The target was Immunity protein 70 from Lachnospiraceae, possibly a single domain of it.

Target sequence: MELYLAKTLDGMKKYGPIYDLSMEPAERVESYQFGFEENEWLLDNVIDGINAECDTLLDDGDYDFISADKCKALKDYLKKMDKSMIPSEYHEVIQKLIEFSDKAIEYGTGMAIDL

Starting design, a 94-residue minibinder: SKERRKKLLKELEKVLSKIIEEKYKRGRDKPELSEKEKELFEEADEIVRELLEEIGSDDSPEAKALAEMILSSKFSNEEKIKFTFELIHILEEQ

Predicted complex (target, then binder):
């Protein structure tokens, strides 16, 4: 299970509205790997909210791309979460989601979530 | 042949792109596949069957396994999309 951040979209394969970032080298795509426990917690607690706020189609066992124009809504949603209600073992994946959404806005690109 | 494999992969990429476009048109609020989505999945299955015939024992046992999983009735449509991405990735590297 992974997060991907595009530093560029040049030359990337596109399938409908999504860009495939998964096979790109580190100079083009930043990645963050997370485990099954984080994946299950995100699905139970976070993913439905992201889908509602960002109009995305994230689901278990799925890969979706979130364009830069949606990343402000994503970041705002994640920052509104009450950190005292997030178990400490999931703080890192939430911070990475925020970090990647920020960088996607800065680069004018997007990010992907592989659940 | 490698030329036939490349042709089939390009066709599979086009069909996969259409599936994902139709998935986005359907959106979150409509959980059942459209008739066009069903037709596109059937088209993808046919291409994967032809790719499986082109995959020799010298390719990758992972590519053969992915093709067999895509053609199986055991997996969700979302899982099949993911396996199709992985199959394309493996075969394009060869």
């Amino acid at each position: 299970m992974e997060l991907y951040l595009a530093k560029t979209l040049d030359g990337m394969k596109k399938y409908g509205p999504i860009y495939d970032l998964s096979m790109e080298p580190a100079e083009r795509v930043e990645s963050y790997q997370f485990g099954f426990e984080e994946n299950e917690w995100l699905l139970d607690n976070v993913i439905d909210g992201i889908n509602a706020e960002c109009d995305t189609l994230l689901d278990d066992g799925d890969y979706d791309f979130i364009s830069a124009d949606k990343c402000k809504a994503l970041k705002d949603y994640l920052k509104k979460m009450d950190k005292s209600m997030i178990p400490s073992e999931y703080h890192e994946v939430i911070q990475k989601l925020i970090e990647f959404s920020d960088k996607a806005i800065e680069y004018g690109t997007g990010m992907a979530i592989d659940l | 042949s490698k030329e036939r494999r490349k042709k089939l992969l390009k066709e599979l990429e086009k069909v996969l792109s259409k599936i994902i476009e139709e998935k986005y048109k359907r959106g979150r609020d409509k959980p059942e596949l459209s008739e066009k989505e069903k037709e596109l999945f059937e088209e993808a299955d046919e291409i994967v069957r032809e790719l499986l015939e082109e995959i020799g024992s010298d390719d990758s046992p992972e590519a053969k396994a992915l093709a067999e999983m895509i053609l199986s009735s055991k997996f969700s449509n979302e899982e099949k999309i993911k396996f199709t991405f992985e199959l394309i990735h493996i075969l394009e590297e060869q």

All structures here were modelled, so every effect on binding is a prediction rather than a measurement.

The binder met the target with helices 1 and 4. Its L16, S17, I20 and F85 gathered around target loop residue Y15, while its Y24 lay against target P17, I18 and L57 and hydrogen-bonded to D64. Binder E13 and E92 formed salt bridges with target K13, and binder K23, R28 and K82 paired with target D62, D55 and D114, respectively. Each mutant was compared with the parent, the best design up to that point.

## Mutant 1

With the parent as the baseline, E13Q and F85L left predicted affinity about level, and neither was kept. In helix 1, Q13 still touched target Y15 but lost the salt bridge to K13. In helix 4, L85 also stayed on Y15, exchanging target I18 for D20. Preserved packing on the tyrosine may explain the tolerance.

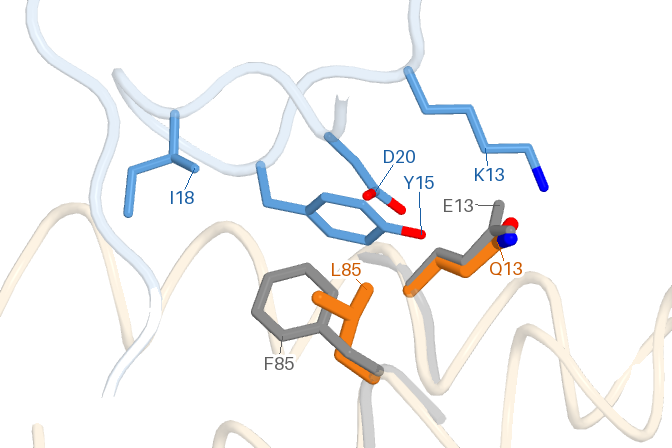
F85L and E13Q beside target K13, Y15, I18 and D20, with old side chains gray, new ones orange and target residues blue. Here and below, any dashes link polar atoms that lie close in one sampled model; only those that persist from model to model count as bonds in the text.

## Mutant 2

Under E13S, E21P and Y24F, binding was predicted to be strongly disfavoured, and no reliable pose emerged. These helix 1 positions had contacted target K13, G16 and D64, among others. Proline may have distorted the helix, but the lost charge and hydroxyl were also suspects.

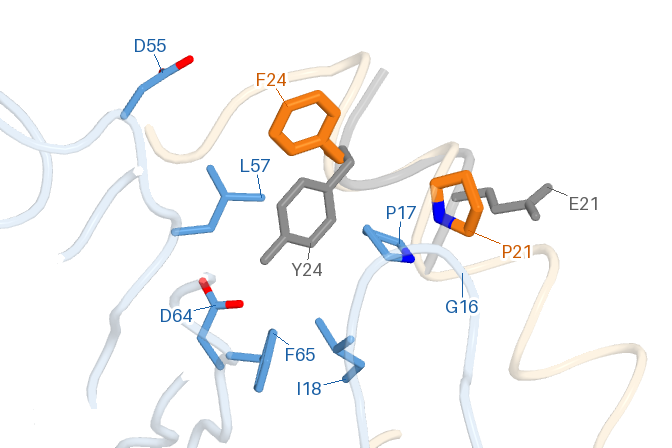
Y24F and E21P laid onto the parent's pose near target G16, P17, I18 and D64.

## Mutant 3

In silico, L16F, E21L and R28Y lowered affinity sharply, leaving the binder's placement uncertain. Binder L16 and E21 had rested on target Y15 and G16. Loop residue R28 had hydrogen-bonded to the target's N51 backbone and paired with D55, a salt bridge tyrosine could not make.

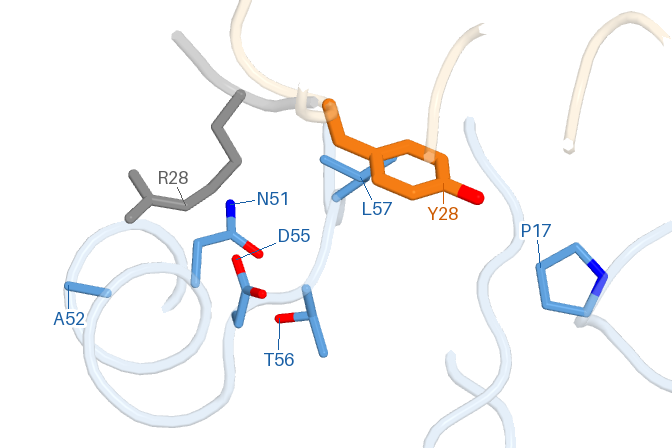
R28Y laid onto the parent's pose near target N51, D55 and L57.

## Mutant 4

With R28H and F85N, the binder likely ranked far below the parent, and it had no dependable pose. Histidine was probably too short and weakly charged to replace arginine at target D55, while polar asparagine seemed a poor match for target Y15 and I18.

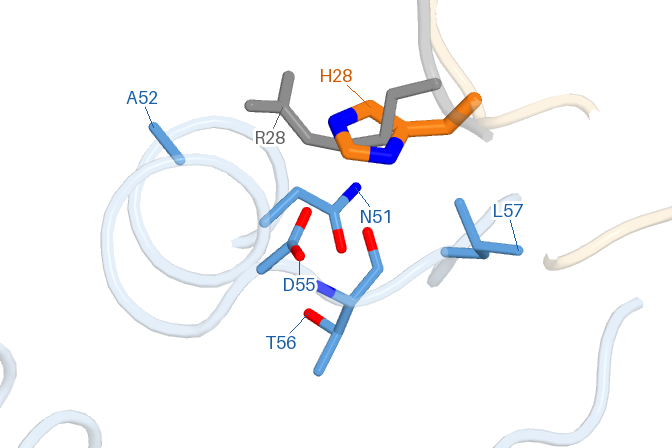
R28H laid onto the parent's pose near target N51, D55 and L57.

## Mutant 5

Relative to the parent, S57G and H89R raised predicted affinity, and both were carried forward. Binder loop position 57 made no stable contact before or after. In helix 4, H89 had hydrogen-bonded to target D20 and touched M23. R89 stayed on M23, bonded to its backbone and formed a salt bridge with target E24, suggesting that a long cation suited this acidic loop. Binder K82 and F85 also gained target Y63, and K82 the G61 backbone, while binder S17 lost its hydrogen bond to G16.

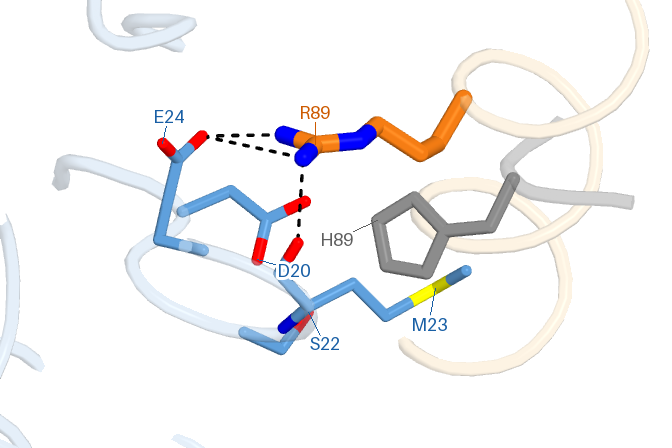
H89R beside target D20, S22, M23 and E24.

## Mutant 6

Under K23V and I88F, the modelled interaction was heavily disfavoured, with no trustworthy pose. In helix 1, valine could not reproduce lysine's salt bridge to target D62. In helix 4, phenylalanine may have crowded target Y15, which I88 had touched in the parent.

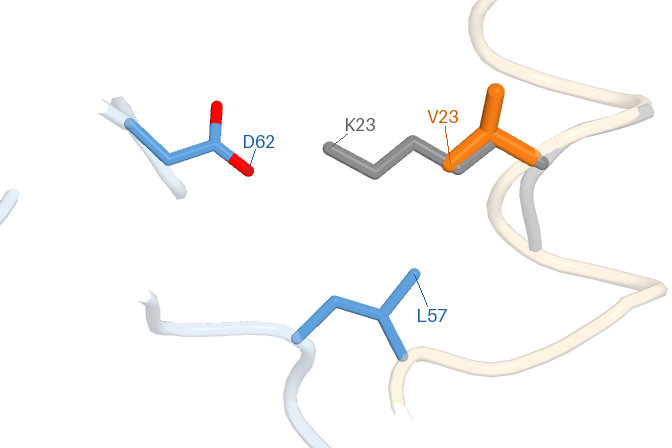
K23V laid onto the parent's pose near target L57 and D62.

## Mutant 7

In silico, Y24D and E92G cut affinity steeply, and the complex could not be placed reliably. Aspartate removed the ring from target P17, I18 and L57 and would have put a negative charge near D64. Glycine gave up the salt bridge to target K13 and may have loosened helix 4.

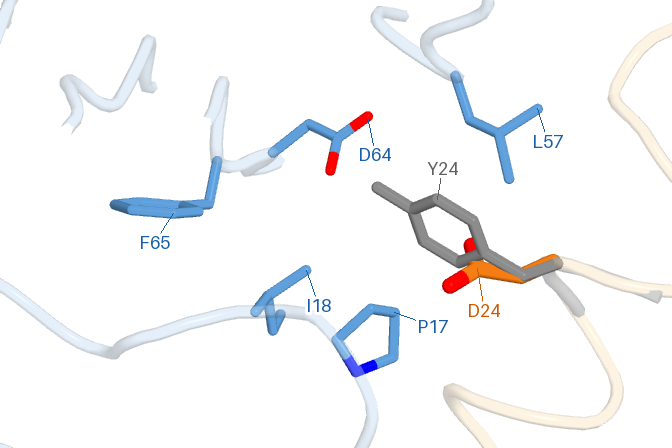
Y24D laid onto the parent's pose near target P17, I18, L57 and D64.

## Mutant 8

With E78F, R89W and E92I, the binder was expected to rank well below the parent. F78 moved from target D62 to I18, D20 and Y63, W89 left target M23 and E24 for Y15, and I92 lost target K13. Helix 4 had apparently shifted, with the new hydrophobic contacts failing to compensate for two lost salt bridges.

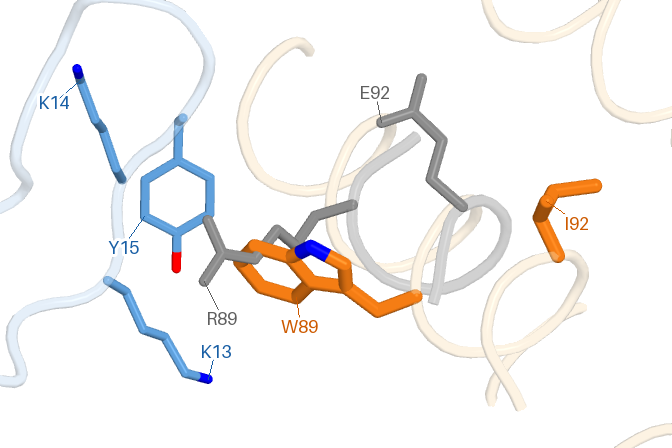
R89W and E92I near target K13, K14 and Y15, with the parent laid onto the new pose.

## Mutant 9

Against the parent, L16A, S17R and E92D greatly lowered predicted affinity and gave no convincing pose. Binder L16 and S17 had both touched target Y15, so alanine may have left a gap where arginine added too much bulk. Aspartate kept the charge at binder position 92 but shortened its reach toward target K13.

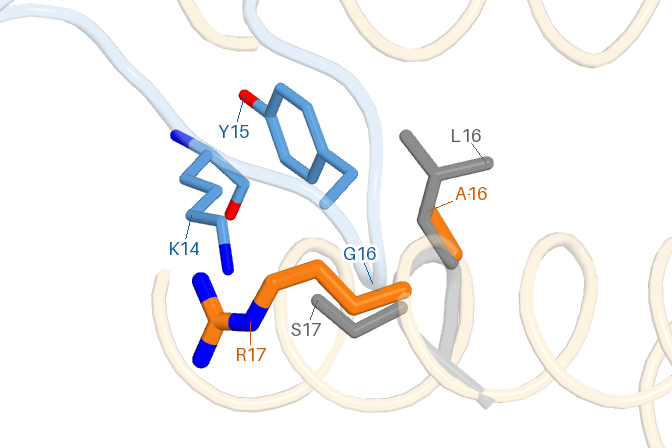
S17R and L16A laid onto the parent's pose near target K14, Y15 and G16.

## Mutant 10

Under K18E and E78A, binding was predicted to be favoured, and this mutant became the parent. Binder position 18, in helix 1, had no lasting target contact in either form. E78 had sat close to the like-charged target D62, and alanine kept that contact, plausibly without the repulsion. Binder R89 gained a hydrogen bond to the target's D20 backbone, while binder I20 lost P17.

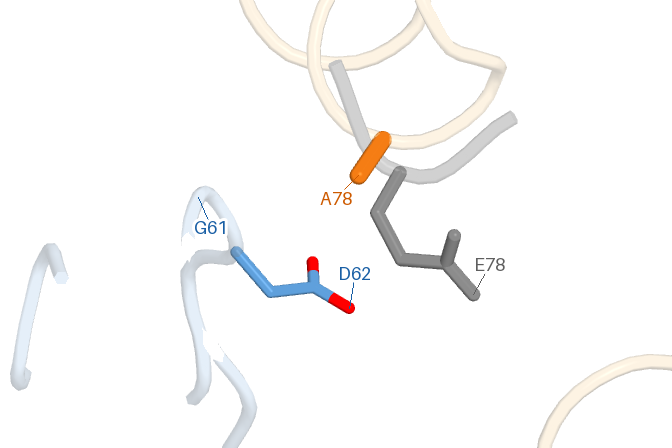
E78A beside target G61 and D62.

## Mutant 11

In silico, I20L, K23W and E92F reduced affinity substantially. L20 kept target Y15 but lost I18. W23 and F92 only grazed target L57 and K13, so two salt bridges had been traded for little packing. A new hydrogen bond from binder E13 to target Y15 evidently did not make up for it.

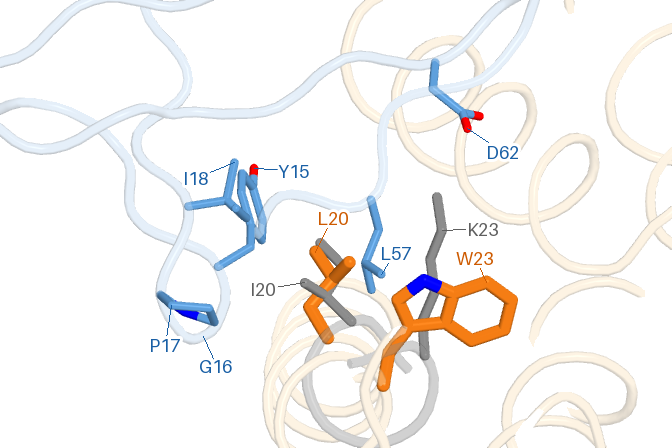
I20L and K23W beside target Y15, I18, L57 and D62.

## Mutant 12

With I81R and F85M, the binder likely ranked far behind the parent. Helix 4 position 81, previously without a stable contact, gained a salt bridge to target D62. However, M85 only brushed target Y15 and Y63, and binder K82 lost G61 and Y63. The new pairing may have pulled the helix out of place.

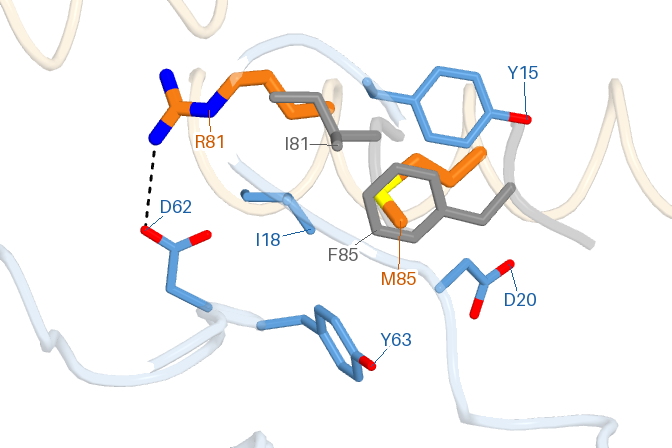
F85M and I81R beside target Y15, D20, D62 and Y63.

## Mutant 13

Taking the parent as the baseline, I19E and F85M lowered predicted affinity markedly, with no credible pose. F85 had lain against target Y15, D20 and Y63. Binder I19 had no regular target contact, so a charge there might have disturbed the packing of helix 1 within the binder.

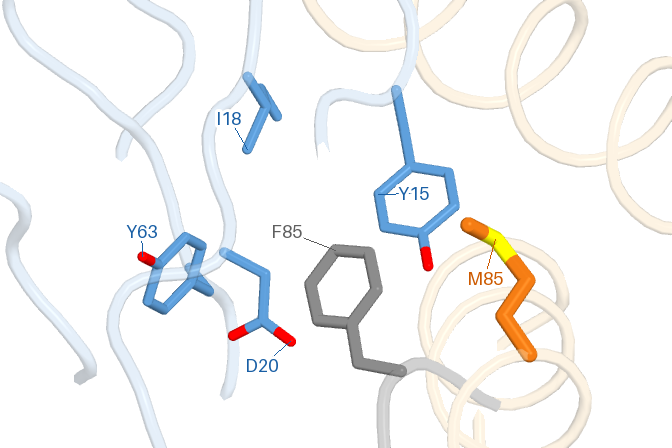
F85M laid onto the parent's pose near target Y15, D20 and Y63.

## Mutant 14

Under Y24F and E86D, the computed interaction was strongly disfavoured. F24 still lay on target P17, I18 and L57 but could not hydrogen-bond to D64. In helix 4, D86 stayed on target M23, while binder R89 lost its bond to that residue's backbone. Either missing hydrogen bond could have mattered.

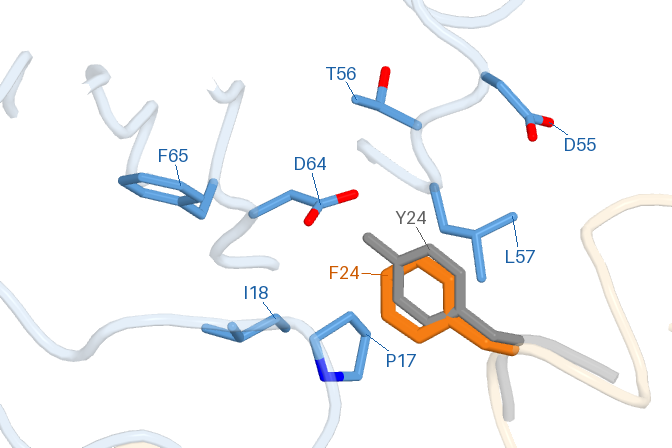
Y24F beside target P17, I18, L57 and D64.

## Mutant 15

In silico, A44R, F85M and E86R raised affinity, and all three were kept. Position 44, in helix 2, made no stable target contact. M85 retained target Y15, D20 and Y63, R86 retained M23, and binder R89 lost its bond to the D20 backbone. These contacts did not explain the gain, though R86 may have complemented the acidic target loop. Methionine was evidently acceptable at 85, casting suspicion on its earlier partners, I81R and I19E.

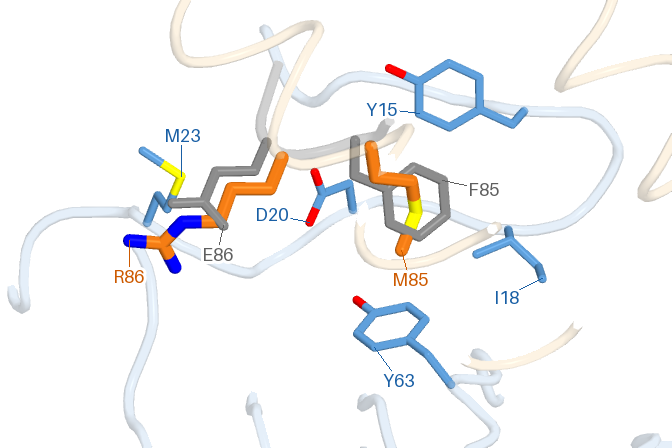
F85M and E86R beside target Y15, D20, M23 and Y63.

## Mutant 16

With L16W and R28G, the binder was predicted to rank far below the parent. W16 added target I18 to its Y15 contact, but G28 lost target N51 and hardly reached L57. Binder E13 also stopped packing against target K13. Lost loop support or crowding by tryptophan could have been responsible.

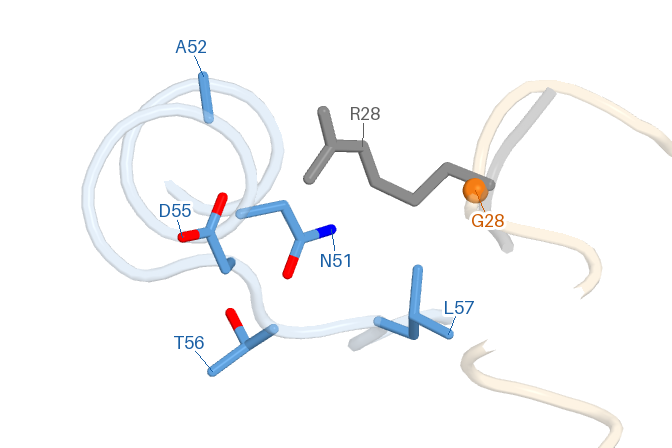
R28G beside target N51, D55 and L57.

## What the predictions favor

Mutant 15 was the best overall, with a confidently modelled interface and a predicted ranking far above the start. It carried K18E, A44R, S57G, E78A, F85M, E86R and H89R.

Final design: SKERRKKLLKELEKVLSEIIEEKYKRGRDKPELSEKEKELFEERDEIVRELLEEIGGDDSPEAKALAEMILSSKFSNAEKIKFTMRLIRILEEQ

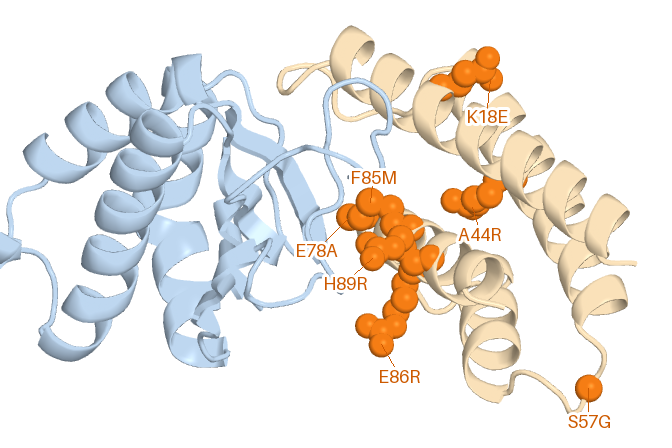
The whole final complex, with the target pale blue, the binder pale orange and side chains that differ from the start as orange spheres.

No mutation was tested alone, so individual preferences remained inferences. The predictions favored surrounding target Y15 with binder L16, a small S17, I20, I88 and a hydrophobic residue at 85, where phenylalanine, leucine and methionine could each serve. They favored tyrosine at binder 24, its ring on target P17, I18 and L57 and its hydroxyl on D64, and a long arginine at 28 against target N51 and L57.

Around this core, they favored complementary charges: binder K23 for target D62, K82 for D114, R89 for D20 and E24, and E92 for K13, with E13 more dispensable. A small neutral residue suited binder 78, beside target D62, and arginine fitted at 86, beside M23. The predictions argued against replacing salt bridges with bulky hydrophobes, putting proline in helix 1, altering Y24 or R28, and adding charge at binder 19 or 81.